The target was a secreted protein from Actinomycetes.

Target sequence: MQPASPPPPPQPEGRPPMTETTPPVSPVAPAAAEATGAQVRVFSPNAGLIDGVPVTAPPYGDIQDIVISILQQRAQQLGAPTPAVITDDRYGGEIRLLVHPDGSTEQVG

Starting minibinder sequence: SSEEEREEAIQAWLDSVLEELEELEEKIGGEIVEEAIKAVKEAKEKGDYSEDNLAYIAKLYERVLELAAAN

All structures were modelled rather than measured, so every effect on binding described here is a prediction.

## Trial 1: I10Q/E62T

I10Q/E62T ranked far better than the starting design and became the running best. In binder helix 1, Ile10 had only grazed target Gly52 and Pro54, whereas Gln10 hydrogen-bonded to the Gly52 backbone and lay against Val53. In helix 3, replacing Glu62 with threonine gave up a hydrogen bond to target Ser44, kept contact with Asn46 and added Thr56. The binder moved, and its Arg6 lost its packing against target Gly52. Either new contact could have contributed, and the two mutations were not tested separately.

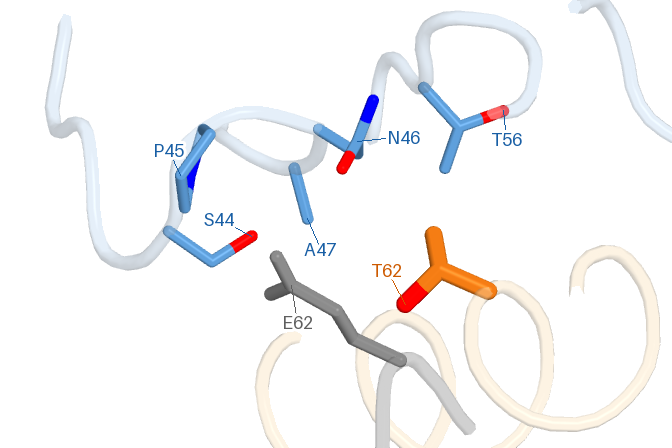
E62T is shown with the old side chain in gray, the new one in orange, and target Ser44, Pro45, Asn46, Ala47 and Thr56 in blue. The close-ups each come from a single predicted structure, whose polar contacts are dashed; the discussion ignores those that don't recur across predictions.

## Trial 2: K59L

K59L was predicted to be helpful and was carried forward. Both lysine and leucine at this helix 3 position rested against target Phe43, although the binder's placement changed. Leucine probably suited the aromatic ring better because it offered a branched hydrophobic surface with no charge to keep solvated.

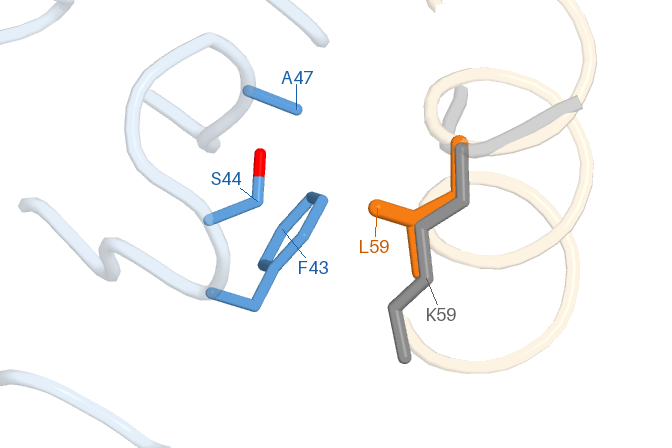
K59L is shown beside target Phe43, Ser44 and Ala47.

## Trial 3: Q10W/A55L

Q10W/A55L ranked far worse than the running best and was dropped. Binder Gln10 had contacted target Gly52 and Val53, and binder Ala55 had sat against target Phe43. The mutant could not be placed reliably on the target, so its contacts were unknown. Both side chains grew, making crowding at one or both sites a plausible cause.

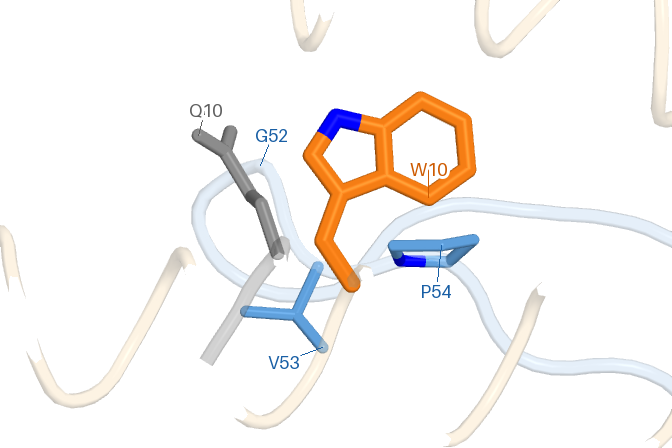
Q10W is shown with target Gly52, Val53 and Pro54.

## Trial 4: R6Q/Y61L

The pair R6Q/Y61L was predicted to be harmful and was not kept. Binder Arg6 had skimmed target Asp51 and Val53, while Gln6 settled against Asp51 and hydrogen-bonded to its backbone. However, binder Leu61 scarcely reached target Thr56, on which Tyr61 had rested, and in the altered pose binder Gln10 came away from target Val53. The lost packing may have outweighed the new hydrogen bond.

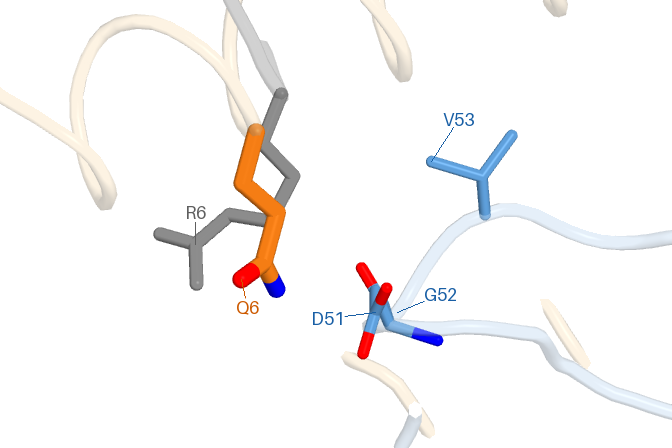
R6Q is shown near target Asp51, Gly52 and Val53.

## Trial 5: E5R/L65A

E5R/L65A ranked about level with the running best, which stayed in place. Binder position 5, in helix 1, had no lasting contact with the target with either charge. In helix 3, shortening Leu65 to alanine removed most of its contact with target Pro59, and the binder moved. That hydrophobic contact appeared to be dispensable.

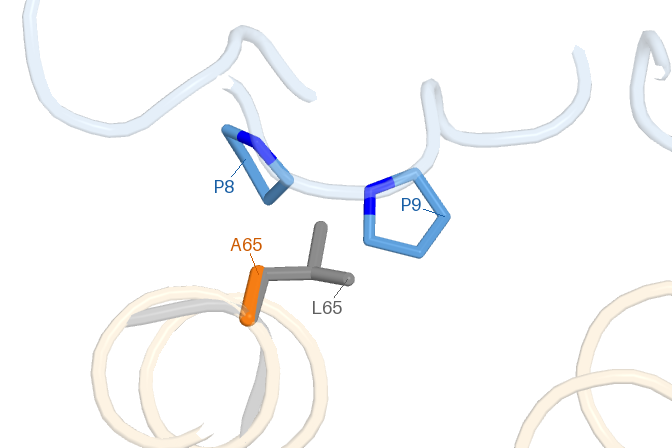
L65A is shown with target Pro8 and Pro9, with the old binder laid onto the new pose.

## Trial 6: A58L

A58L was predicted to be very harmful and was rejected. Binder Ala58, in helix 3, had lightly brushed target Phe43, Ala47, Pro54 and Thr56. Leucine pressed against target Phe43, Ala47, Gly48 and Pro54, but the binder was displaced and its Thr62 lost contact with target Asn46. The leucine was probably too large for the space, making its own contacts at the expense of the surrounding fit.

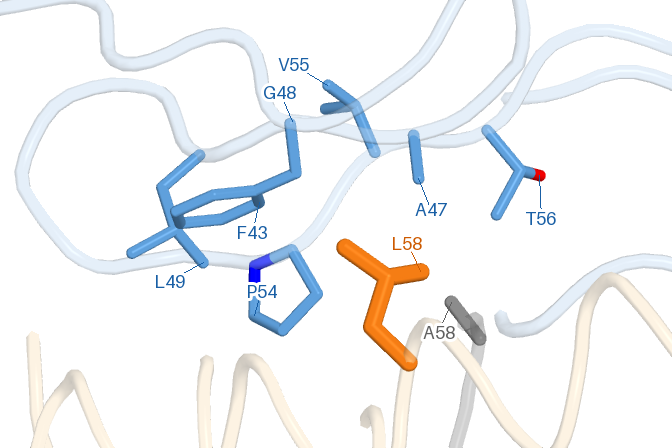
A58L is shown among target Phe43, Ala47, Gly48, Leu49, Pro54, Val55 and Thr56.

## Trial 7: K44I

K44I was predicted to be harmless, but brought no gain and was not adopted. Neither lysine nor isoleucine at this position in binder helix 2 engaged the target consistently. Although the pose changed, the added hydrophobic surface apparently had nothing on the target to cover.

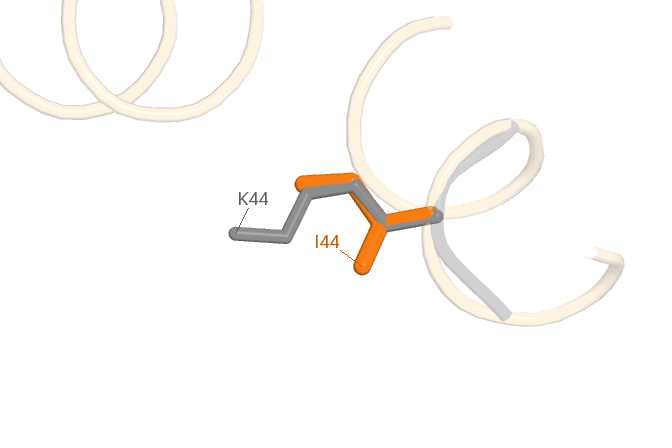
K44I is shown with the old binder laid onto the new pose and no target residue close enough to draw.

## Trial 8: E5L/L54I

With E5L/L54I the design ranked worse, and the running best was retained. Binder position 5 stayed out of the interface, and Ile54 in helix 3 met target Pro54 as Leu54 had. The binder repositioned, bringing its Arg6 against target Gly52 and taking its Gln10 off target Val53. Isoleucine branches closer to the backbone and favors helices less than leucine, which may have disturbed the fit, though this mutation was not isolated.

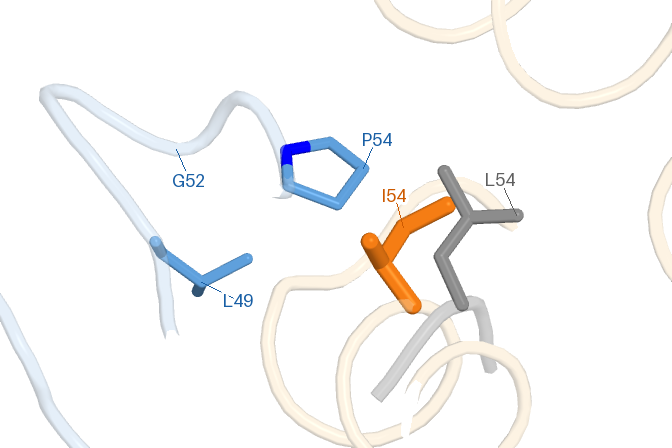
L54I is shown beside target Leu49, Gly52 and Pro54.

## Trial 9: A58T

A58T left the ranking essentially unchanged and was not carried forward. Where binder Ala58 had made only glancing contacts, threonine sat against target Ala47 and Pro54 in an adjusted pose. Taken with the leucine result, this suggested that the site had room for a modest increase in size but did not reward it.

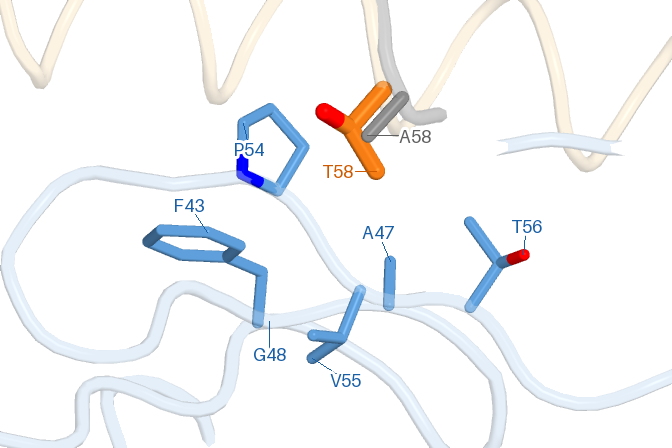
A58T is shown among target Phe43, Ala47, Gly48, Pro54, Val55 and Thr56.

## Trial 10: Y61N

Y61N was predicted to be harmful, so tyrosine stayed. Binder Tyr61 had leaned on target Thr56, whereas the shorter, polar asparagine hardly reached it and the binder shifted. Leucine had similarly fallen short in trial 4, suggesting that the reach and broad face of the ring mattered at this position.

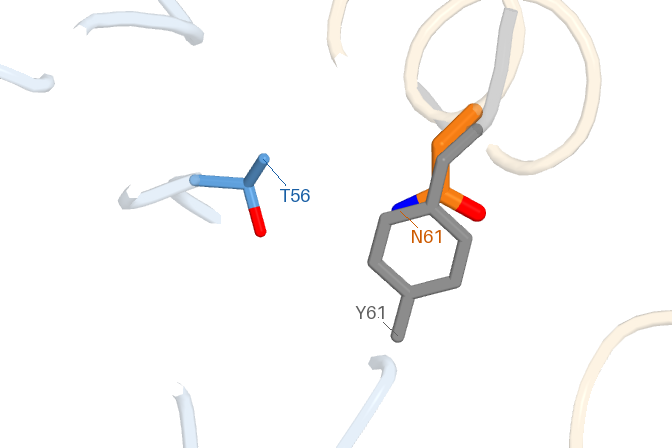
Y61N is shown next to target Thr56.

## Trial 11: Q10V/A55G

Q10V/A55G ranked better and became the running best, with Leu59 and Thr62 retained in the binder. Val10 kept the contact with target Val53 but lacked glutamine's hydrogen bond to the Gly52 backbone. In the new pose, binder Arg6 hydrogen-bonded to that backbone instead and lay against Gly52.

Binder Ala55 had rested on target Phe43, while Gly55 only brushed Phe43 and Leu49. Glycine usually costs helix stability, but the smaller side chains may have let the binder settle more favorably. Neither mutation could be credited alone.

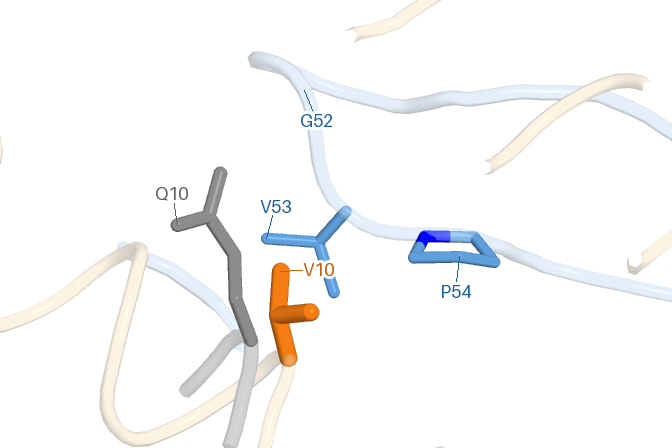
Q10V is shown with target Gly52, Val53 and Pro54.

## Trial 12: A12F/T62L

A12F/T62L was predicted to be harmful and was set aside. Binder position 12, in helix 1, had no persistent target partner before or after. Leu62 kept threonine's contacts with target Asn46 and Thr56 and added Ala47, but the binder moved and its Tyr61 came off Thr56. As at position 58, a bulkier side chain may have gained contact at a neighbor's expense, although an effect of binder Phe12 could not be excluded.

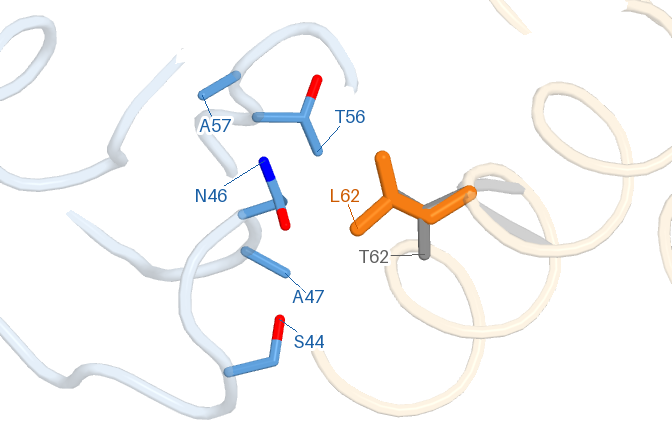
T62L is shown with target Ser44, Asn46, Ala47, Thr56 and Ala57, with the old binder laid onto the new pose.

## Trial 13: E5A/E23D

E5A/E23D ranked neither better nor worse, and the running best stood. Both positions lay in binder helix 1 and lacked stable target contacts in either form. The pose changed, but removing one acidic side chain and shortening another seemed to matter little outside the interface.

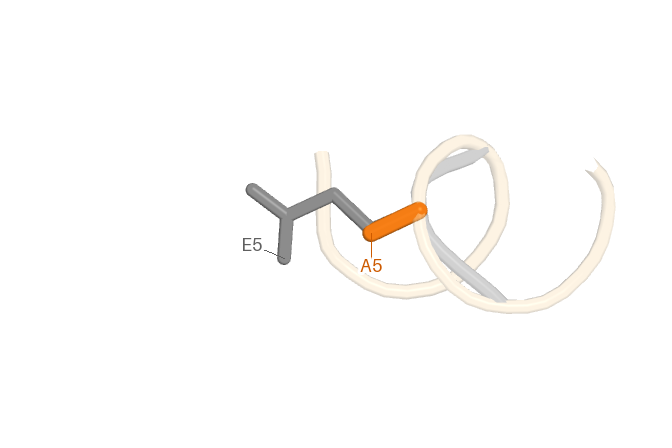
E5A is shown with the old binder laid onto the new pose and no target residue near enough to draw.

## Trial 14: E20D/E23R

The mutations E20D/E23R were predicted to be harmless, with no benefit, and were not kept. Neither helix 1 position held a regular contact with the target, even with the charge reversed at 23. The binder shifted and its Tyr61 lost its packing against target Thr56 without an evident penalty. That contact alone therefore might not explain the earlier results at positions 61 and 62.

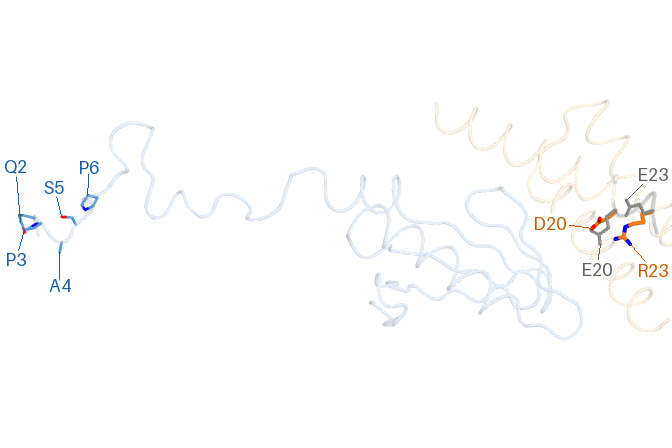
E20D/E23R is shown with target Gln2, Pro3, Ala4, Ser5 and Pro6.

## Trial 15: L65Q

L65Q ranked on a par with the running best and was not adopted. In the current design, binder Leu65 only skimmed target Pro59, while glutamine made fuller contact in a changed pose. Together with trial 5, this suggested that neither more nor less contact with Pro59 counted for much.

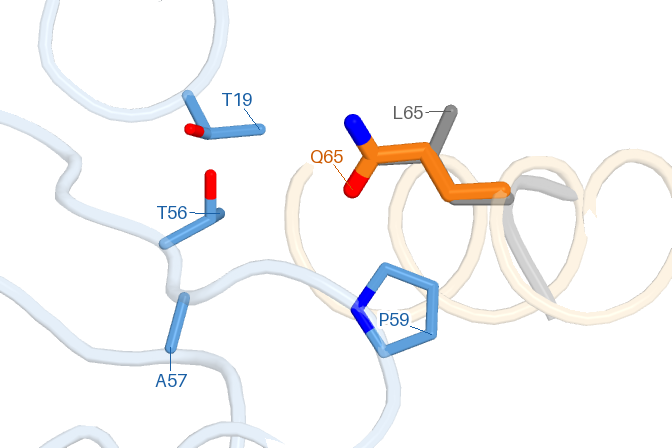
L65Q is shown with target Thr19, Thr56, Ala57 and Pro59, with the old binder laid onto the new pose.

## Trial 16: A12K

A12K was predicted to be harmless but no improvement, so alanine remained. Neither residue at this helix 1 position made sustained contact with the target, and the binder stayed in place. The added positive charge apparently found no partner across the interface.

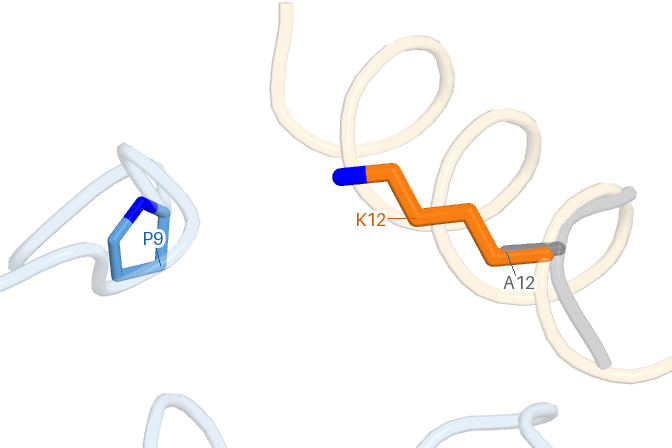
A12K is shown with target Pro9.

## Trial 17: E5A

On its own, E5A ranked about the same as the running best and was not taken up. Binder Glu5 and Ala5 both lacked a consistent target contact, and the pose held. This agreed with trial 13 and suggested that the charge at position 5 was unimportant to predicted binding.

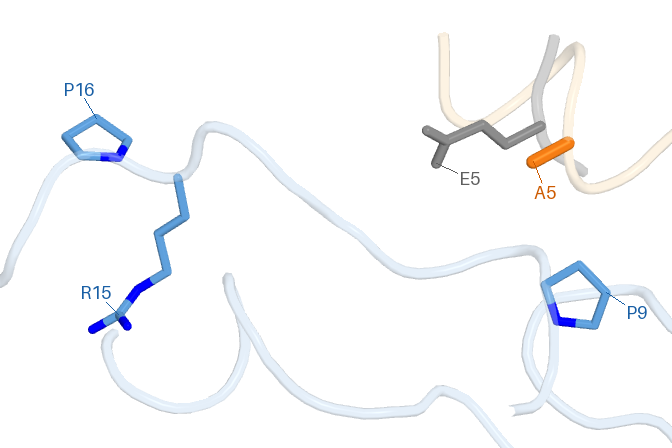
E5A is shown with target Pro9, Arg15 and Pro16.

## Trial 18: A58T/Y61S

A58T/Y61S was predicted to be strongly harmful and was discarded. Binder Ala58 had grazed target Ala47 and Thr56, and Thr58 again lodged against Ala47 and Pro54. Binder Ser61 kept only a trace of tyrosine's contact with target Thr56, and the pose changed. Since A58T had been neutral and Y61N harmful, loss of the ring was the likelier cause. Those trials used an earlier running best, however, and the two mutations may have compounded each other.

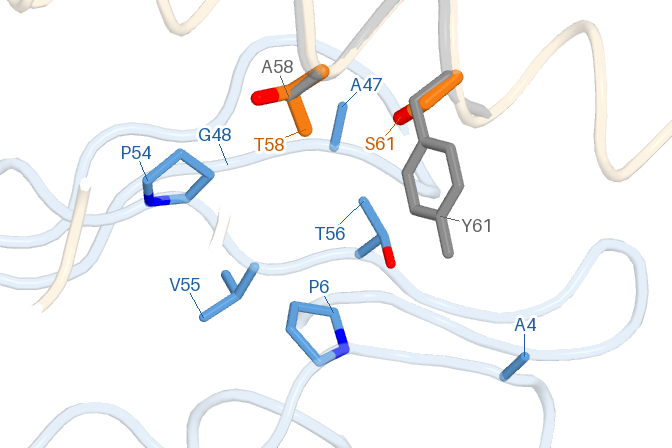
A58T/Y61S is shown with target Ala4, Pro6, Ala47, Gly48, Pro54, Val55 and Thr56.

## The final design

The overall best was the design from trial 11. It differed from the start by I10V/A55G/K59L/E62T, ranked far better than the start, and had a confidently predicted interface.

Final sequence: SSEEEREEAVQAWLDSVLEELEELEEKIGGEIVEEAIKAVKEAKEKGDYSEDNLGYIALLYTRVLELAAAN

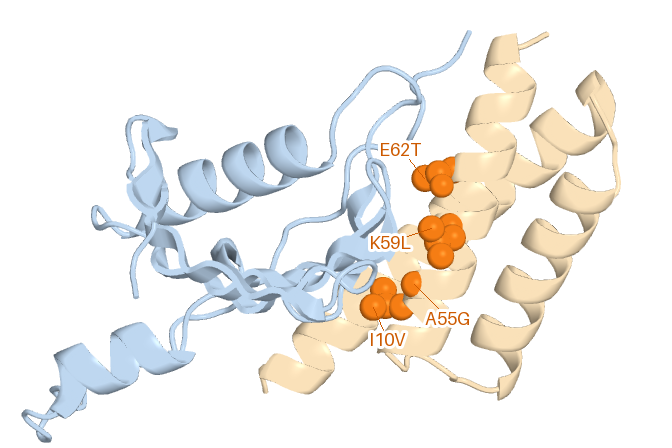
The whole final complex is shown with the target in pale blue, the binder in pale orange and the side chains that differ from the start as orange spheres.

## What the target wanted from a binder

The predictions favored a close, largely hydrophobic fit of binder helices 1 and 3 against the target's strands and adjoining loops. From helix 1, Ala9 and Val10 covered target Val53, Trp13 met target Pro54, and Arg6 hydrogen-bonded to the backbone of target Gly52. Every improved design offered that backbone a hydrogen bond, from either position 6 or position 10.

In helix 3, the favored residues were leucine at 54 against target Pro54, leucine rather than lysine at 59 against target Phe43 and Ala47, tyrosine at 61 against target Thr56, and a compact threonine at 62 against target Asn46 and Thr56. Binder Glu51 and Asp52 formed salt bridges with target Arg41, and Glu51 also contacted target Leu49 and Gly52. These two acidic residues, like binder Ala9 and Trp13, were never varied, so their value was inferred from contacts alone.

The predictions also favored small residues at binder positions 55 (glycine or alanine) and 58 (alanine, with threonine tolerated on its own). They argued against leucine at 58 and against replacing Tyr61 with a smaller side chain. Designs with Trp10, Ile54, Leu55 or Leu62 also fared worse, though each carried a second mutation. Changes at binder positions 5, 12, 20, 23, 44 and 65 offered no gain. Extra contact from a larger side chain did not by itself improve predicted binding, which seemed to depend on how the whole face fitted.